# Side-chain changes in a minibinder against a Hymenobacter lipocalin-like protein

The target was the lipocalin-like domain-containing protein from Hymenobacter.

Target sequence: MKVLSYASLVLAATLFSACAKQDVAPEQASVVGSWQWQSSFCGWGGASSPATTGTSRQLLIGADGQAKMLENGVLRYTTPYVLSRHTSRLKNQEADFITFTAQQREYMVELNLQTRTLSLADDAYDGCSETYASANL

Starting binder sequence: SEIEELLEEIEKIIKENKDDDDIQFIAQNLAVTLSQAEEEYKKKKKKSKKSKEAEKKFEEQIISILKNYLSIFKSVVKEKKKKKQQ

The predicted pose of the binder on its target:
């Protein structure tokens, strides 16, 4: 008999807990998942990547309102996050934002569903940006 | 199958570390990721009659997801054991 759902098999192995009742818009819900760091770029400072730093990073964004950052397989931090939509100073139009509340750090977040890439960027000239690829590709 | 073998390894890690909040978070993250892939597959299957090709791509996607998360689970468990011995 084939299993009805692989997700259900994994959930059966876990302790059931009440999920956070965060009301997230359908488009913002798609940021949930595992994101592999591909590169960072700062205005005048240049680019960095796993190849240039010898460091791998994975950002796990959970549906429960928590995010975790792993660096070289070591859990570096856990932070609550909040999604919002407001005017971007850089683009002069509405954009999506993610705030990692423990770090008190807000990023403009862009999701390309076709390429399954996630961009986190400072909403500022001369700021930094980070690009992640879905680990599911 | 490869999927069954990967699931067995992952389930063993989850059960052996059931009281670890980080392992529980990662497991729930995996479950959500698998659910999203399954929902995408269901939508594509409903719109297309090319079910054999879609099923093959879906199975490859599931294998890729499971391999990635298994690597994460192993790395996190290994690091936690290392800290315990220090």
């Amino acid at each position: 008999m084939k299993v009805l759902s692989y997700a259900s098999l994994v959930l059966a192995a876990t302790l059931f807990s009440a999920c956070a009742k965060q009301d997230v818009a359908p488009e913002q819900a798609s940021v949930v998942g595992s994101w592999q760091w591909q590169s960072s770029f700062c205005g005048w400072g240049g680019a960095s990547s796993p190849a240039t730093t010898g460091t791998s990073r994975q950002l796990l964004i959970g549906a429960d309102g928590q995010a975790k950052m792993l660096e070289n397989g070591v859990l570096r931090y856990t932070t609550p996050y909040v999604l919002s939509r407001h005017t971007s100073r850089l683009k002069n139009q509405e954009a999506d934002f993610i705030t990692f509340t423990a770090q008190q750090r807000e990023y403009m977040v862009e999701l390309n569903l076709q390429t399954r890439t996630l961009s986190l960027a400072d909403d500022a000239y001369d700021g930094c940006s980070e690009t992640y690829a879905s680990a599911n590709l | 199958s490869e999927i069954e073998e990967l699931l067995e390894e992952i389930e063993k890690i989850i059960k052996e570390n059931k009281d670890d909040d980080d392992i529980q978070f990662i497991a729930q993250n995996l479950a959500v990721t698998l659910s999203q892939a399954e929902e995408e597959y269901k939508k594509k299957k409903k719109k297309s009659k090319k079910s054999k090709e879609a099923e093959k791509k879906f199975e490859e996607q599931i294998i890729s997801i499971l391999k990635n998360y298994l690597s994460i689970f192993k790395s996190v468990v290994k690091e936690k054991k290392k800290k315990k011995q220090q």

All structures and binding effects described here, however plausible, were predicted rather than measured.

## The third helix and the target's strands

The first variant made the change Glu79Gln in the binder's third helix, where glutamate had rested against target Val74. The calculation favored it, and it became the incumbent, the design on which further changes were built. Gln79 kept that contact, reached target Leu75 and hydrogen-bonded to its backbone, while binder Tyr69 gained a hydrogen bond to target Ser34. An amide can donate a hydrogen bond where a carboxylate cannot, which probably suited this strand.

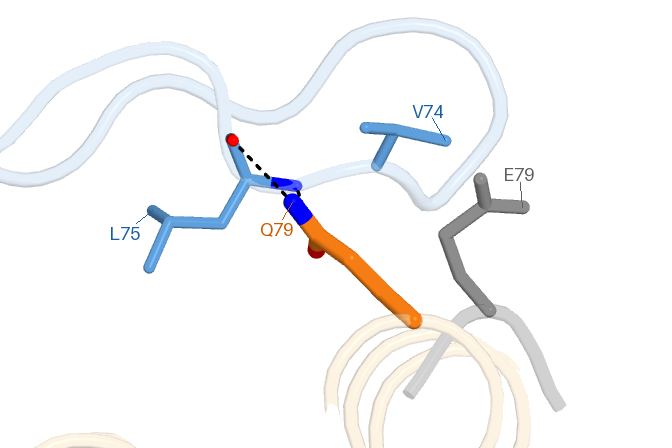
Glu79Gln beside target Val74 and Leu75, with the old side chain gray, the new one orange and target residues blue. Dashes in these pictures mark polar contacts in a single prediction; some don't hold up in repeat predictions, and the text doesn't count them.

Ser1Asp was paired with Asn68Asp. The binder's terminal serine had no lasting partner, and Asn68, in the third helix, only grazed target Gln36, Gln58 and Ala135. The pair was inferior by the score and was dropped. Asp68 brushed only Ala135, binder Gln24 left target Thr14, and the Tyr69 hydrogen bond disappeared. These small shifts did not identify the cause.

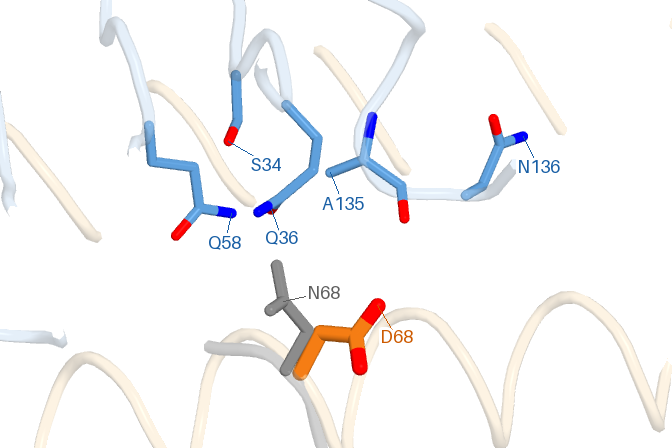
Asn68Asp among target Ser34, Gln36, Gln58, Ala135 and Asn136.

The next variant combined Ile3Arg in the first helix with Phe25Ile in the second. Ile3 had leaned on target Tyr6, while Phe25 covered target Leu60, Gly62, Asp64, Gln66 and Lys68. The calculation strongly disfavored this variant, and the incumbent stayed. No reliable binding arrangement was predicted. Either a charge beside Tyr6 or the loss of a broad aromatic ring could have been responsible.

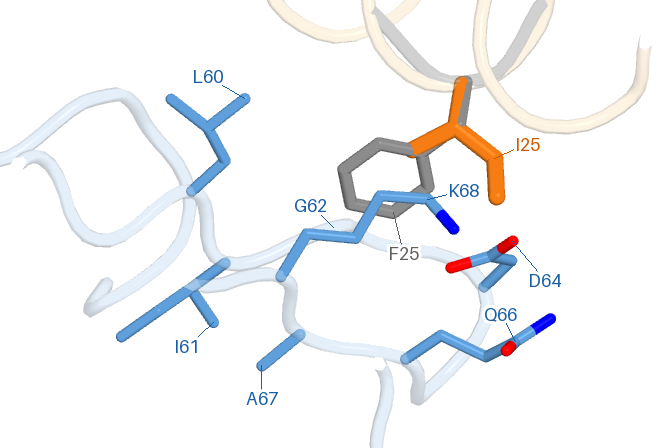
Phe25Ile, overlaid on the incumbent's pose, near target Leu60, Gly62, Asp64, Gln66 and Lys68.

Ser64Tyr enlarged a third-helix residue that had no steady contact with the target. The score was essentially unchanged, and serine was retained. Tyr64 lay against target Ala135 and Leu137, and binder Asn68 hydrogen-bonded to target Gln58, but the binder again lost the Gln24 packing and the Tyr69 hydrogen bond. Extra contact at the end of the target chain apparently offered little net benefit.

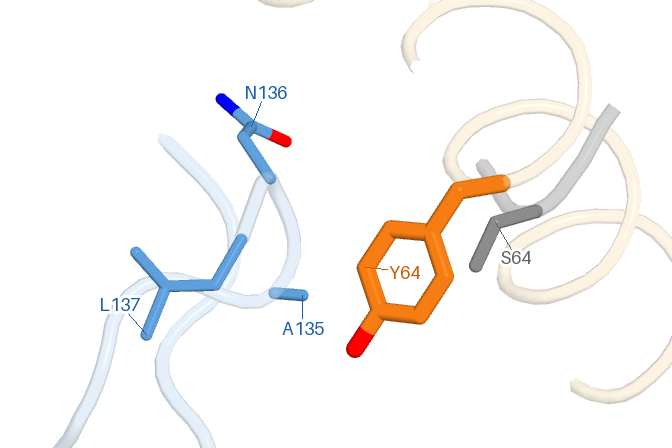
Ser64Tyr beside target Ala135, Asn136 and Leu137.

In the same helix, Glu59Lys accompanied Gln61Pro. Glu59 had no regular partner, and Gln61 merely skimmed target Asn136 and Leu137. The calculation showed no real preference, so neither was kept. Lys59 remained free and Pro61 skimmed Asn136. Proline usually strains a helix, but no net penalty appeared at this peripheral site.

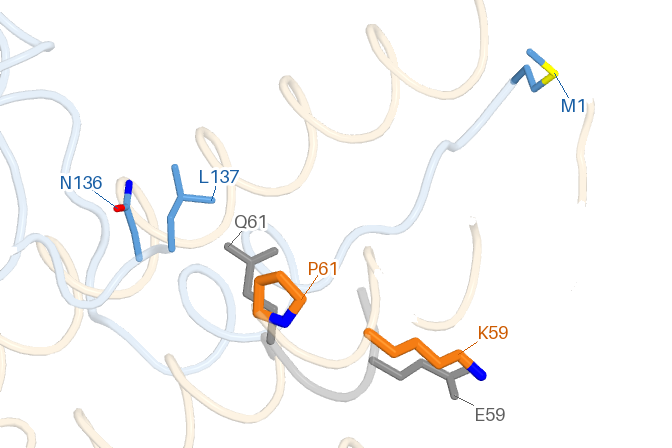
Gln61Pro and Glu59Lys with target Met1, Asn136 and Leu137.

Lys18Pro, in the loop after the binder's first helix, came with Gln79Arg. Lys18 had touched target Leu15, and Gln79 had held target Val74 and Leu75. The variant was far inferior by the score and was discarded. The complex could not be modelled with confidence. Proline may have distorted the loop, and arginine may have disrupted the strand contact, but their effects were not separated.

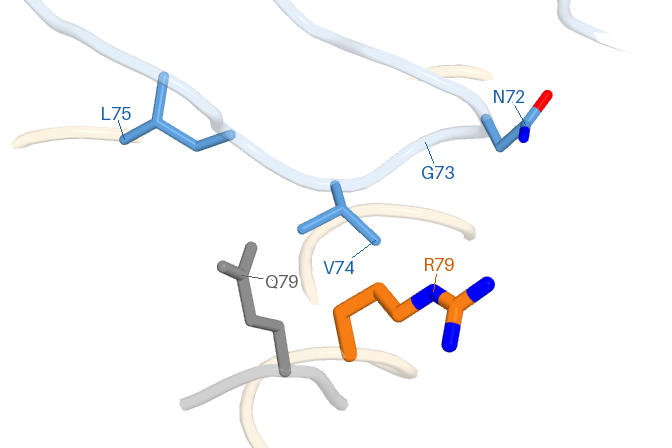
Gln79Arg near target Asn72, Gly73, Val74 and Leu75.

## Contacts along the second helix

Phe25Trp replaced the ring lying across target Leu60, Gly62, Asp64, Gln66 and Lys68. This change was superior by the score and entered the incumbent. Trp25 preserved all those contacts and added a hydrogen bond to Asp64. The indole probably suited the patch because it offers both a wide flat face and an NH donor. The gain came despite the loss of the binder's Gln24 packing and Tyr69 hydrogen bond, suggesting that neither was essential.

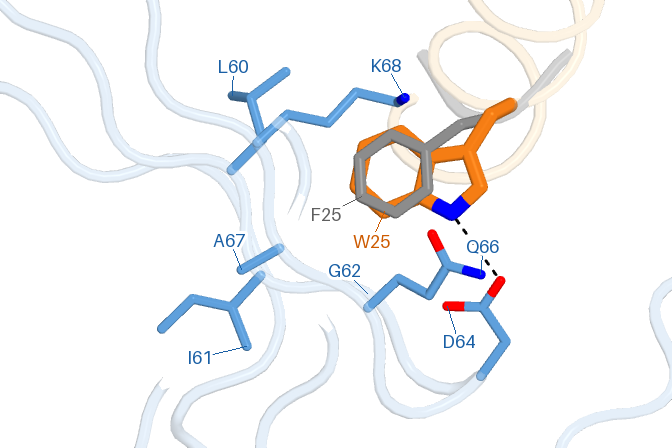
Phe25Trp against target Leu60, Gly62, Asp64, Gln66 and Lys68.

Ala31Tyr was combined with the third-helix change Tyr69Asn. Ala31 had sat against Ala7, Val10 and Leu11 of the target's N-terminal helix, and Tyr69 against target Ser34. The pair was heavily disfavored by the calculation and set aside. No trustworthy placement of the binder emerged. Tyrosine was plausibly too bulky for the space alanine filled, although removing the ring at position 69 may also have mattered.

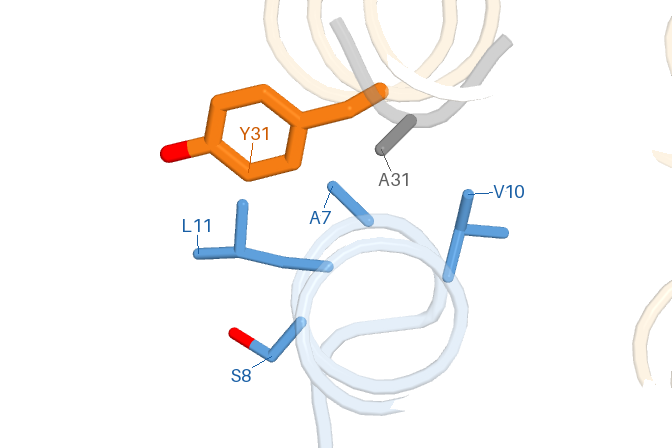
Ala31Tyr beside target Ala7, Ser8, Val10 and Leu11.

Glu40Asp shortened a binder side chain that formed a salt bridge with target Arg116. The variant was about level with the incumbent, which remained in place. Asp40 kept the bridge, although binder Lys44 now brought a like charge near Arg116. Either acid seemed adequate here.

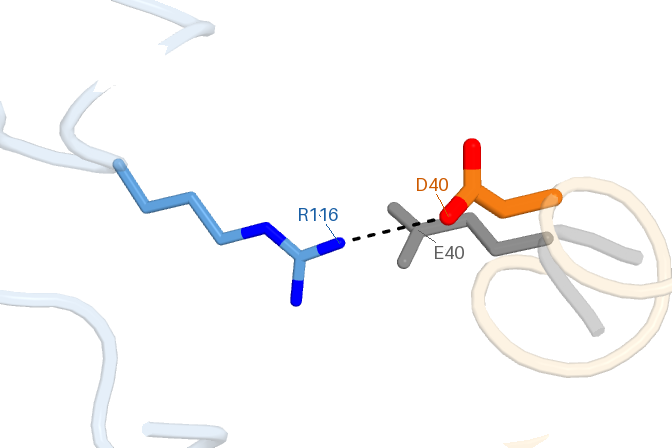
Glu40Asp with target Arg116.

Thr33Val and Gln36Arg were introduced together. Thr33 had lightly touched target Gly33, Ser34 and Asn136, while Gln36 hydrogen-bonded to target Asn136 and the backbone of target Val32. The calculation favored the pair, and both were carried forward. Arg36 bonded to the backbone of target Ala29 and Val32, and Val33 only grazed Gly33. Binder Ile72 gained contact with target Leu60, while the Glu40 salt bridge was lost. Arginine's reach toward backbone carbonyls offered a likely explanation, but neither change could be credited alone.

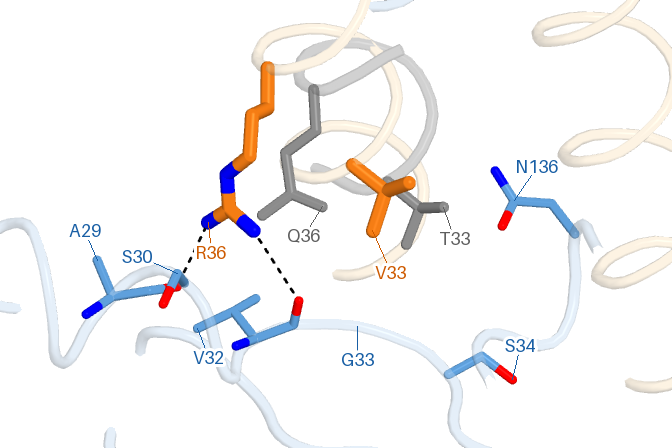
Gln36Arg and Thr33Val near target Ala29, Val32, Gly33, Ser34 and Asn136.

## The strand contacts and the target's N-terminal helix

Gln79Arg was then made alone, replacing the amide that touched target Val74 and bonded to the backbone of target Leu75. It proved inferior by the score, so glutamine stayed. Arg79 bonded instead to the backbone of target Asn72 and lay against Gly73 and Val74. Binder Asp22, Ile72 and Ser75 lost their packing against target Leu75, Leu60 and Gly73, respectively. The longer side chain probably fitted this strand less well and unsettled nearby contacts.

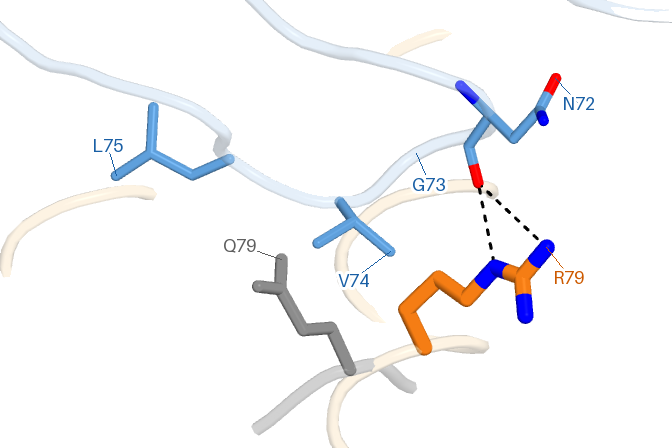
Gln79Arg alongside target Asn72, Gly73, Val74 and Leu75.

Another variant joined Leu30Glu, in the second helix, to Tyr69His. The original residues had contacted target Val10 and Ser34, respectively. The calculation disfavored it, leaving the incumbent unchanged. Glu30 had no stable partner and His69 scarcely reached Ser34. The binder's first helix also lost contacts with target Tyr6 and Ala13, although the second gained some with target Gly33 and Arg116. A charge beside the nonpolar target helix, the smaller ring at position 69, or both may have been to blame.

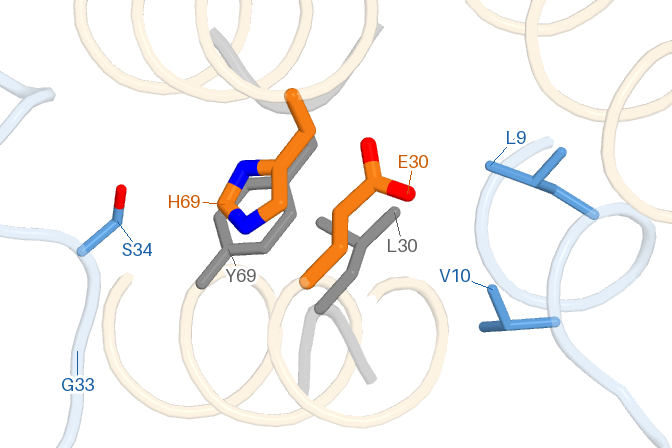
Tyr69His and Leu30Glu with target Leu9, Val10, Gly33 and Ser34.

Lys18Glu and Asn68Leu altered the binder's loop residue on target Leu15 and the asparagine that by then hydrogen-bonded to target Ser34. By the score this variant was inferior, and it was not kept. Glu18 hardly met Leu15, and Leu68 settled against target Ala135. Packing was also lost between binder Glu38 and target Tyr6, and between binder Ile72 and target Leu60. The charge reversal or a nonpolar residue in polar surroundings might have shifted the fit.

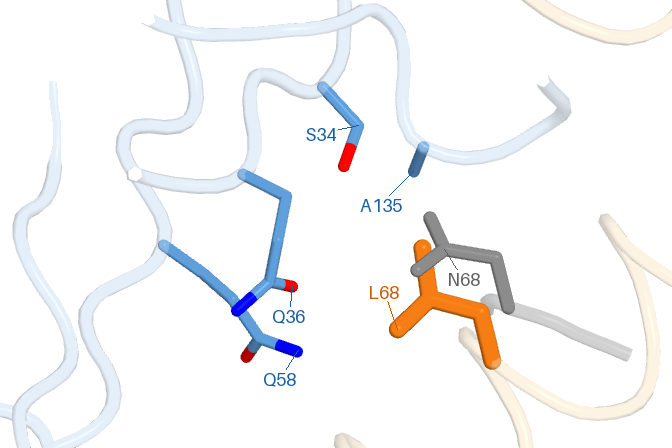
Asn68Leu among target Ser34, Gln36, Gln58 and Ala135.

Glu8Lys reversed a charge on the binder's first helix, at a site without persistent target contact. The calculation was indifferent, and the incumbent stood. Lys8 likewise found no partner, which probably explained the tolerance.

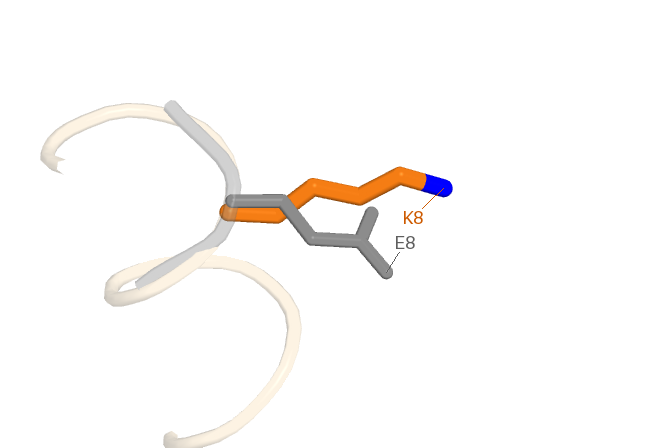
Glu8Lys, with no target residue close enough to be drawn.

Ile3Val and Lys18Gly trimmed binder side chains that rested on target Tyr6 and Leu15, respectively. The score hardly moved, and neither was adopted. Val3 still met Tyr6, whereas Gly18 lost touch with the target. A smaller hydrophobic residue thus seemed sufficient at position 3, and the lysine's contact appeared dispensable.

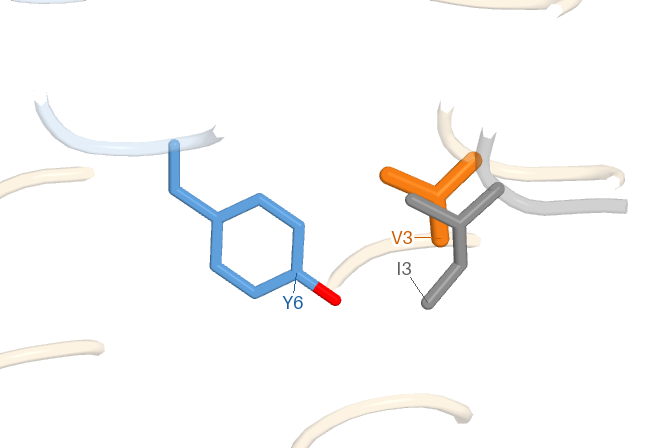
Ile3Val beside target Tyr6.

Leu30Ala was paired with Asn68Asp, changing the binder's leucine on target Val10 and its asparagine bonded to target Ser34. The variant was comparable by the score and did not displace the incumbent. Ala30 made no steady contact, Asp68 only brushed target Ser34 and Ala135, and binder Arg36 gained a hydrogen bond to the backbone of target Asn136. Neither original contact appeared essential, so its loss alone was unlikely to explain the earlier setbacks involving these positions.

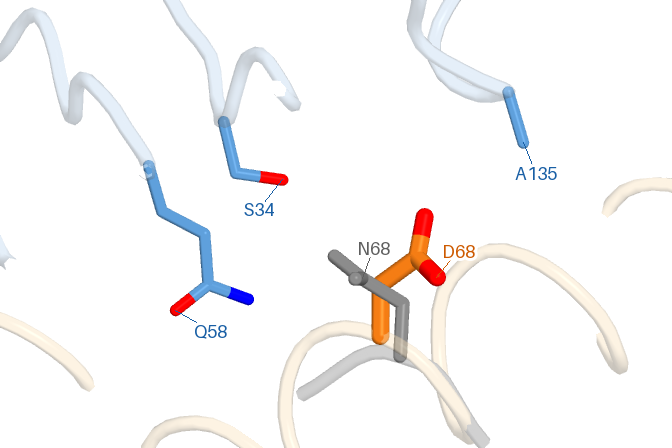
Asn68Asp near target Ser34, Gln58 and Ala135.

## The interface as a whole

The best design was the last incumbent, which carried Phe25Trp, Thr33Val, Gln36Arg and Glu79Gln. It was far superior to the starting design by the score, and its interface was predicted with confidence.

Final binder sequence: SEIEELLEEIEKIIKENKDDDDIQWIAQNLAVVLSRAEEEYKKKKKKSKKSKEAEKKFEEQIISILKNYLSIFKSVVKQKKKKKQQ

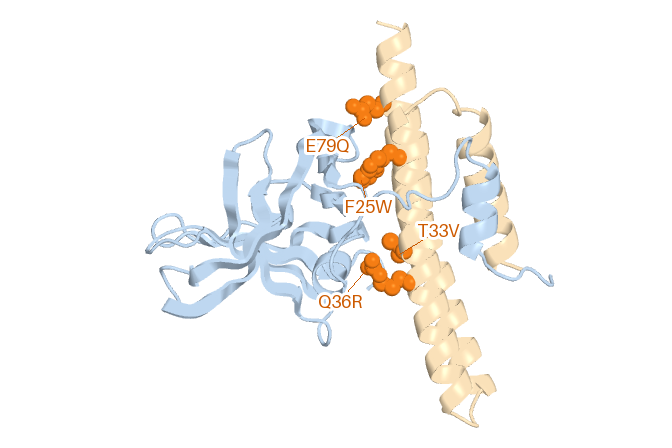
The final complex, with the target pale blue, the binder pale orange and side chains that differ from the start as orange spheres.

The predictions favored side chains that combined packing with a hydrogen bond. The clearest cases were tryptophan at binder position 25, covering the patch from target Leu60 to Lys68 and bonding to Asp64, and glutamine at 79, bonding to the backbone of target Leu75. Arginine at 36, facing the backbone of target Ala29 and Val32, was favored together with valine at 33. In the modelled complex, binder Ile3, Leu7, Ala31, Leu34, Phe58 and Ile62 supplied a nonpolar surface for the target's N-terminal helix, although most of these were never varied.

The predictions argued against glutamate or arginine at binder position 79. With less certainty, because the changes came in pairs, they also discouraged bulk at 31, charge at 3 or 30, replacing the large rings at 25 or 69 with smaller groups, proline or glutamate at 18, and leucine at 68. The peripheral changes at 8, 40, 59, 61 and 64 made little difference to predicted binding.